# Fitting a helical minibinder to a YopT-type peptidase domain

The starting design was a 75-residue minibinder that laid two helices against a mostly helical patch of its target, a peptidase C58 YopT-type domain-containing protein from Alphaproteobacteria. All structures here were predicted, and every verdict on binding came from computed assessments of their interfaces, not from experiment.

Target sequence: MPLLDQTAGFSQVNVMKGSANQAATAGACHNFSLEWLAAMYADARPANAAARMRALGKNKGGAAMVTQTVFSNEWSRQSAAAADKGVAAWRGLQFVRDIIPYAAYTEASFLAGLNGTDVAGLIYSFWFTGSVAGAGGGAHTIAFFRKMKTGRGTTGKADNQVFAFDPNFGECLIVEGGLPAWVTDMLSQYGPCNAHWMRGFRTIA

Starting binder: DDDEEIKKLLKVVKKFEDYIKENIKKMSNKELLRMVKEVLHLLQRYFEEDYKDNDNYKRIMKILREMLKKLKKRQ

Co-folded model of the target and the binder:
């Protein structure tokens, strides 16, 4: 089943067939999300959603697999934060700050972070106890991209539209008022959410 | 263009080679071998059928195989 407002499909499980190592799978979602985020900074046109998914299924998927191995090693030897920043830098993405520090999940805190962000590129990790997708409790990482207005037009606020990417489902384009329904639908694929963590990344242009 | 994208992947593989070299003294040889084998396996399964004759793919595979050979000799 596609997610609400999905514009193009993608499945990291299908791309990684023949190598279903659980540790590799856990790191893969993080690195596919970073590849997508870098692509969004390069060209966020909605019409290119299918092309972005095709690239993730080919050469950009290869880069995600390489950095997944590095990410897993850095996590075990140092920390999740160090691993996150390190592999993002391989793609020219610079950590800015936590938008939502690691904490217990509430929908209110998710919405406050995403709606209040002043950083366009966001990596979002969450921890859950059950999975409709066929795994027990776990962790998963997805990304958001929210165009920031440059001071033209009527306001300096972020764009009303939010791009989202879940490596298990694909890319979505969500109107701002649709975020509560969207996050409810997305989390329903994984089960009760315990904790979450949202980090902002900017391109090193 | 597929060739340009494989060229970009070659750059990532060269960064991976540097990463392994930087960790020669910090990690066991067994762990380094496991990482290189994993990357080689994943990229081969992912790209071999479509890109076996691509020069940049051949360079990628050569780099990874040479890394394995060097690490096996260090035992």

Along the binder's first helix, E5 and I6 rested on the target's N59, while L9, V12, F16 and Y19 followed a track from G62 and A63 past V66 and V70 to W90 and E74. The binder's M27, in the connecting loop, met the target's N73 and R77. The second helix ran back alongside, with M35, V39, L42, L43, Y46 and F47 covering the target from N73 to K58.

Each mutant was built on the best design so far, the current lead, and compared with it.

## The ends of the two helices

E5N, near the start of the first helix, was expected to make a weaker binder. Both side chains lay against the target's N59, so the contacts did not explain the difference. Asparagine is shorter, uncharged and less comfortable in a helix, any of which might have mattered. The lead kept E5.

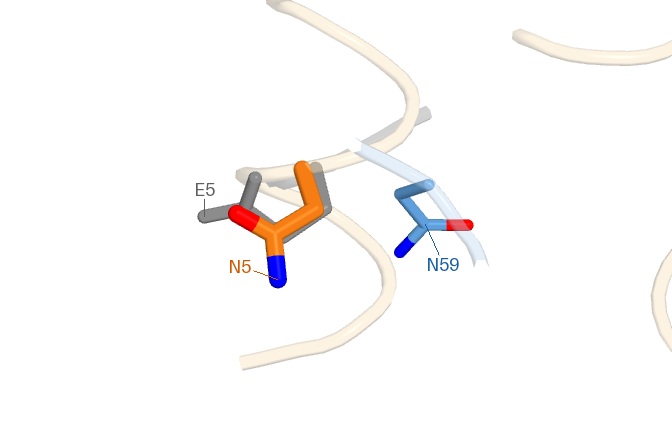
The E5N change beside the target's N59, with the old side chain in gray, the new one in orange and target residues in blue. In every panel, a dashed line is a polar contact in that particular model; the text follows the consensus of the predictions, so the two can differ.

One turn along, L9E was predicted to destabilize the complex severely. Leucine had covered the target's G62 and A63, whose tiny side chains leave room for a nonpolar partner. Glutamate instead formed a salt bridge with the target's K60, but also came near the like charge of its E35, and contacts shifted elsewhere on both helices. The salt bridge was apparently poor compensation for that repulsion and the lost packing, and L9 stayed.

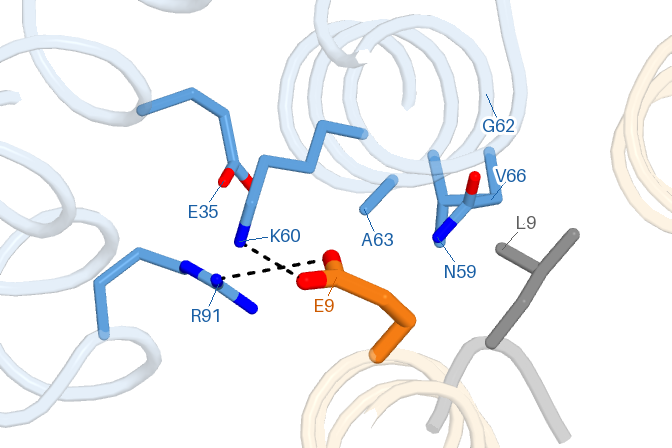
L9E among the target's E35, K60, G62 and A63.

A mutant combining E5N with E38K, Y46W and F47V in the second helix came out as a weaker predicted binder. The binder's Y46 had touched the target's V15, G61, G62 and M65, whereas tryptophan lay on M16 and M65. Valine scarcely reached the surface that F47 had covered at K58, N59 and G62, and position 38 remained peripheral. Lost packing was a plausible cause, but E5N had already been unfavorable alone, so the blame could not be assigned. None of the changes was kept.

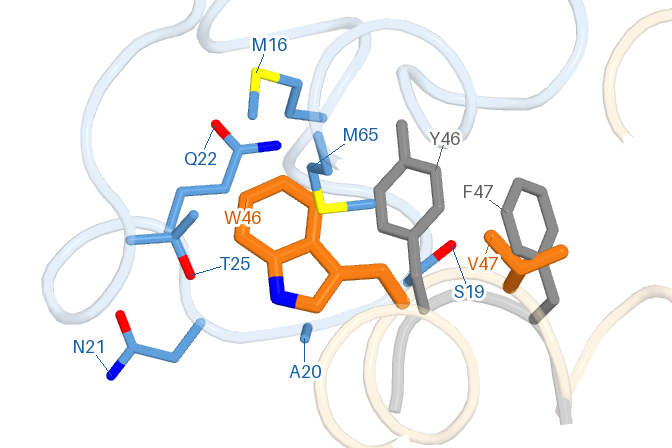
Y46W and F47V near the target's M16 and M65, with the old binder laid onto the new pose.

Together, E5D, K15R, E31M and E38S were predicted to destabilize the complex. Aspartate still met the target's N59. In the first helix, arginine kept the packing of the binder's K15 against the target's W90 but lacked its hydrogen bond to that residue's backbone. Positions 31 and 38 only grazed the target before and after. The missing bond or the shorter acid at position 5 could have contributed, and the whole set was dropped.

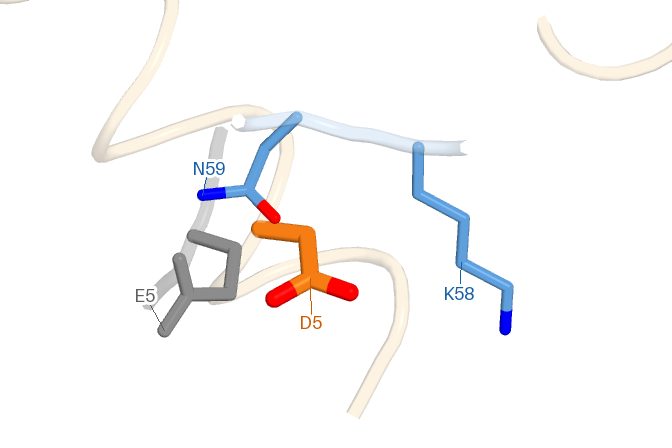
E5D beside the target's K58 and N59.

## The rim and the connecting loop

With R45Q, in the second helix, predicted binding was essentially unchanged. Arginine had rested on G18 in a target loop and hydrogen-bonded to its backbone, while glutamine only brushed the neighboring M16, K17 and S19. That bond seemed to be worth little, as often happens where water can take a partner's place. The current lead stood.

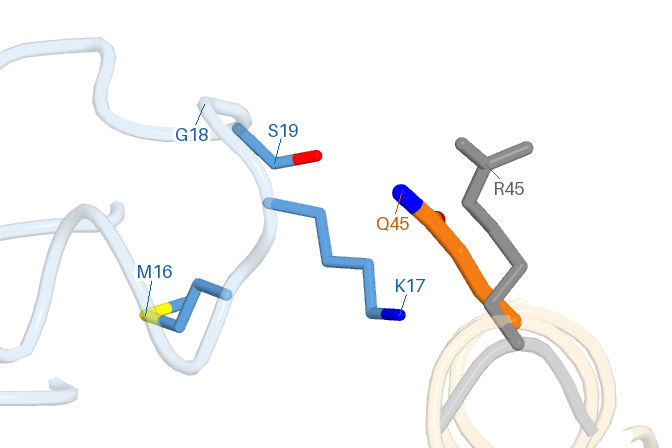
R45Q next to the target's M16, K17, G18 and S19.

Reversing the charge at the end of the first helix with K26E gave what was expected to be a weaker binder. The binder's K26 had hydrogen-bonded to the target's R77 through its backbone. An acid might seem a natural partner for arginine, but E26 made no lasting contact, and the whole binder shifted, taking L9 off the target's G62 and A63. The contacts did not reveal why it moved. K26 was retained.

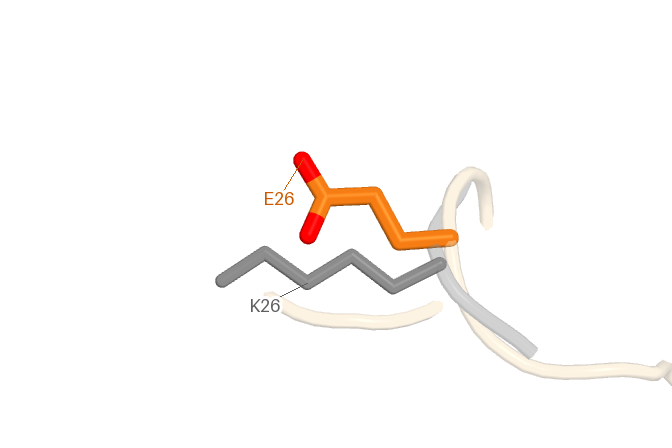
K26E, with the old binder laid onto the new pose and no target residue close enough to draw.

The combination of L9T, Y19D, E31G and E38K was expected to be a far weaker binder. No reliable pose emerged, so its contacts could not be read. It removed both the leucine over the target's G62 and A63 and the tyrosine that had packed on V70, E74 and W90 and hydrogen-bonded to N73 and E74. Glycine may also have loosened the second helix. Any of these could have mattered, and the lead did not change.

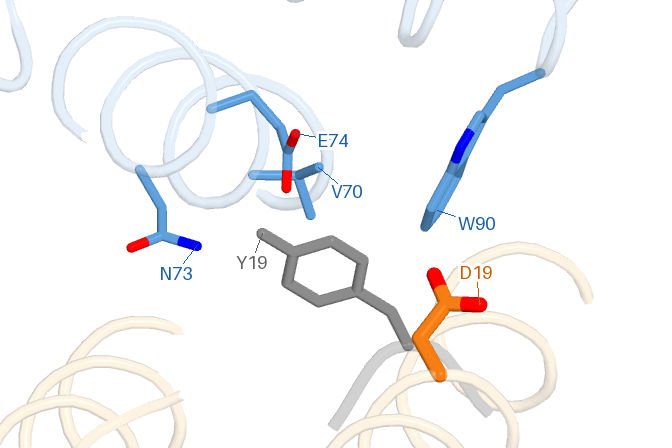
Y19D near the target's V70, N73, E74 and W90, with the mutant laid onto the earlier design's pose.

N23M, late in the first helix, was predicted to stabilize the complex. Asparagine had hardly reached the target's R77, but methionine packed against it. Arginine carries its charge on a hydrocarbon stalk, which probably suited a long, flexible, nonpolar neighbor. Methionine also favors helices more than asparagine does. This mutant became the current lead.

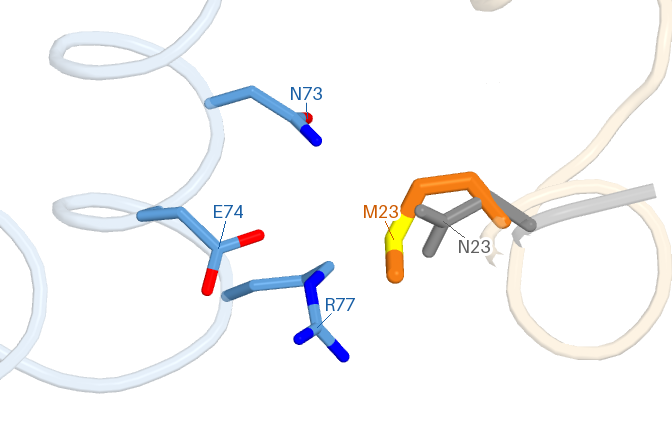
N23M with the target's N73, E74 and R77.

## Along the first helix

Adding K8Y, K15L, M27Q and E38D produced a stronger predicted binder. The binder's K8 had made no persistent contact, whereas tyrosine packed on the target's E35 and A63 and hydrogen-bonded to E35. L15 kept the packing on the target's W90 without lysine's hydrogen bond. In the loop, methionine's packing on the target's N73 gave way to a hydrogen bond from glutamine, which also lay against R77. D38 sat clear of the target. The new contacts at positions 8 and 27 were plausible contributors, though neither change was tested alone. All four were carried forward.

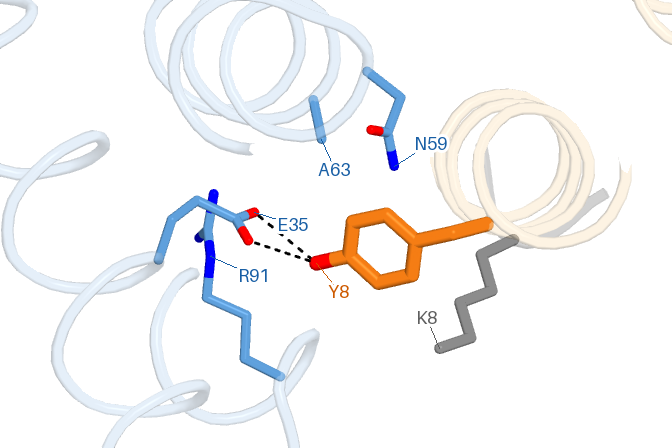
K8Y among the target's E35, N59, A63 and R91.

For Y19L, the prediction was a sharply destabilized complex. The mutant had no dependable pose. Tyrosine had set its ring against the target's V70, E74 and W90 while hydrogen-bonding to N73 and E74. Leucine is nonpolar but shorter and has no hydroxyl, which suggested that hydrophobicity alone was not enough here. The lead kept Y19.

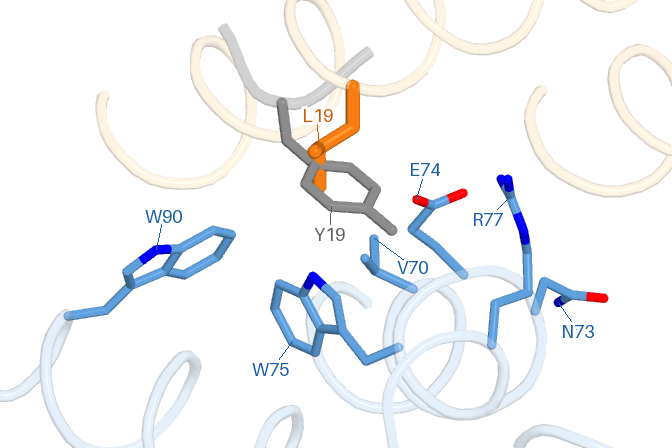
Y19L with nearby target residues, including V70, N73, E74 and W90.

A turn earlier, F16H was expected to yield a weaker binder. Phenylalanine had packed on the target's V66, V70 and W90, and histidine kept V66 and W90 but lost V70. The binder's Q27 also slipped off the target's R77, although Y46 gained a hydrogen bond to the backbone of the target's V15. A smaller, more polar ring was probably a poorer match for this greasy patch, so F16 stayed.

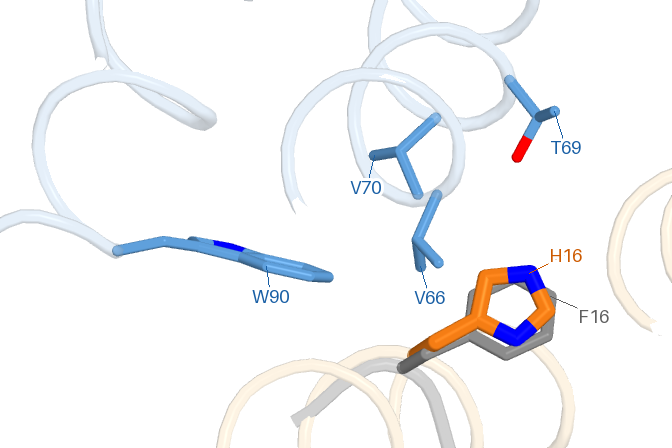
F16H against the target's V66, T69, V70 and W90.

The mutant carrying E5F, F16Y, Y19A and Q27L was predicted to destabilize the complex greatly. The binder slid into a different pose. F5 left the target's N59 for A63, V66 and W90, and Y8 moved from the target's E35 to W90. Y16 kept only V70, now also bonding to its backbone, while A19 and L27 lost hold of the target. Removing the tyrosine anchor may have let the new phenylalanine claim the hydrophobic patch, but these effects could not be separated. The changes were discarded.

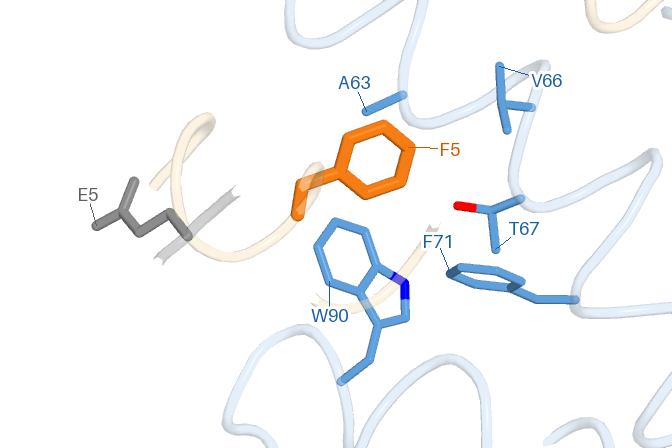
E5F near the target's A63, V66, T67, F71 and W90, with the old binder laid onto the new pose.

## The glycine patch and the surface around W90

Y46M, in the second helix, was expected to make a stronger binder. In the current lead, tyrosine had touched the target's V15, K17, G61, G62 and M65 and hydrogen-bonded to the backbone of G57. Methionine packed only on G62, while the binder's R45 regained its packing on the target's G18. The reduced contact did not explain the gain, though a flexible side chain may have settled more easily over the glycines than a rigid ring. This became the current lead.

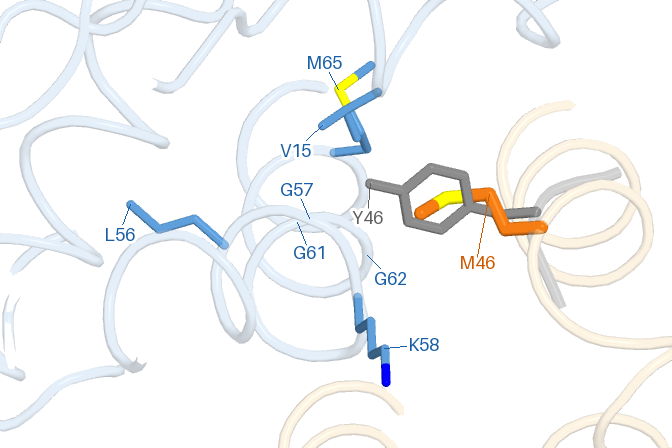
Y46M beside the target's V15, G57, G61, G62 and M65.

A much weaker binder was predicted for Y19E. Glutamate still touched the target's V70 and W90, but it lost tyrosine's hydrogen bonds and placed a negative charge next to the target's E74. The binder's M23 also moved from the target's R77 to N73. Repulsion probably added to the cost of losing the ring and hydroxyl, which leucine had lacked too. Y19 remained.

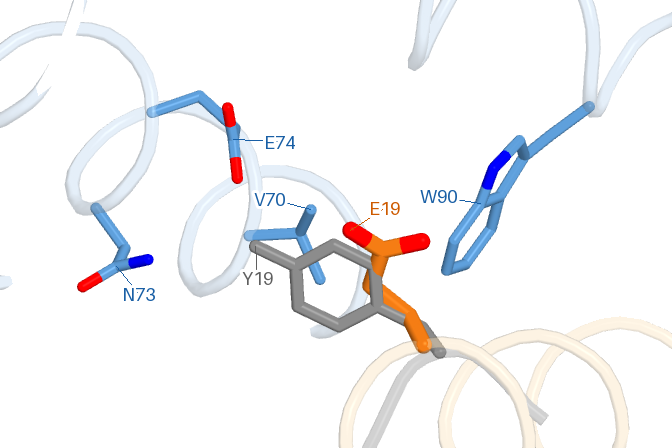
Y19E facing the target's V70, N73, E74 and W90.

Combining E5N, Y8W, Y19L and Q27A was predicted to destabilize the complex heavily. No trustworthy pose was found. The changes replaced side chains that had met the target's N59, E35, E74 and N73, respectively. Y19L had been enough to unsettle the pose of an earlier lead, and E5N had also been unfavorable alone, so little could be learned about Y8W or Q27A. None was adopted.

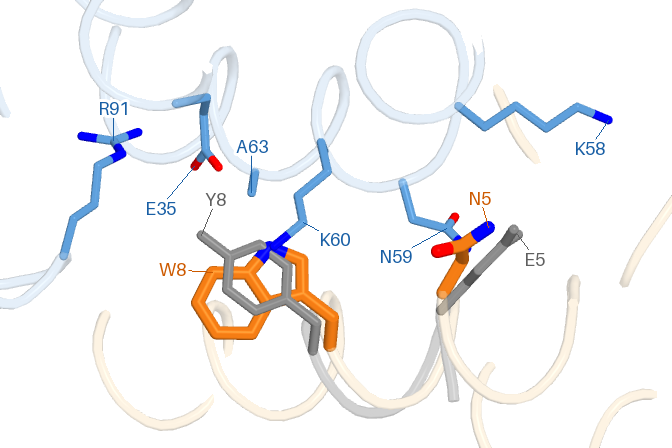
Y8W and E5N near the target's E35, K58, N59, K60, A63 and R91.

## What this target wants

The best design overall was the lead that emerged with Y46M, carrying K8Y, K15L, N23M, M27Q, E38D and Y46M relative to the start. It had a confidently modelled interface and was expected to be a far stronger binder than the starting design.

Final binder: DDDEEIKYLLKVVKLFEDYIKEMIKKQSNKELLRMVKDVLHLLQRMFEEDYKDNDNYKRIMKILREMLKKLKKRQ

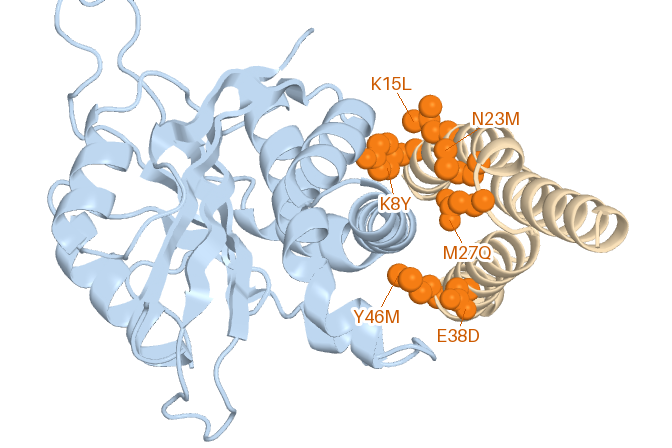
The final complex, with the target in pale blue, the binder in pale orange and side chains that differ from the start as orange spheres.

The predictions favored a nonpolar stripe on the first helix, with leucine at position 9 over the target's G62 and A63 and phenylalanine at 16 against its V66, V70 and W90. Most clearly, they favored tyrosine at 19, offering a ring for packing and a hydroxyl for the target's N73 and E74. Every mutant that replaced it fared far worse.

Around that core, the models preferred methionine at 23 against the target's R77 and at 46 over its G62, and retained E5 and K26. Y8, L15, Q27 and D38 were supported only as a group. The binder's V12, M35, V39, L42, L43 and F47 supplied further packing but were never tested individually, while position 45 tolerated glutamine.

The predictions argued against acids at 9 and 19, close to the target's E35 and E74, against a smaller polar ring at 16, and against giving up nonpolar packing merely to gain a salt bridge.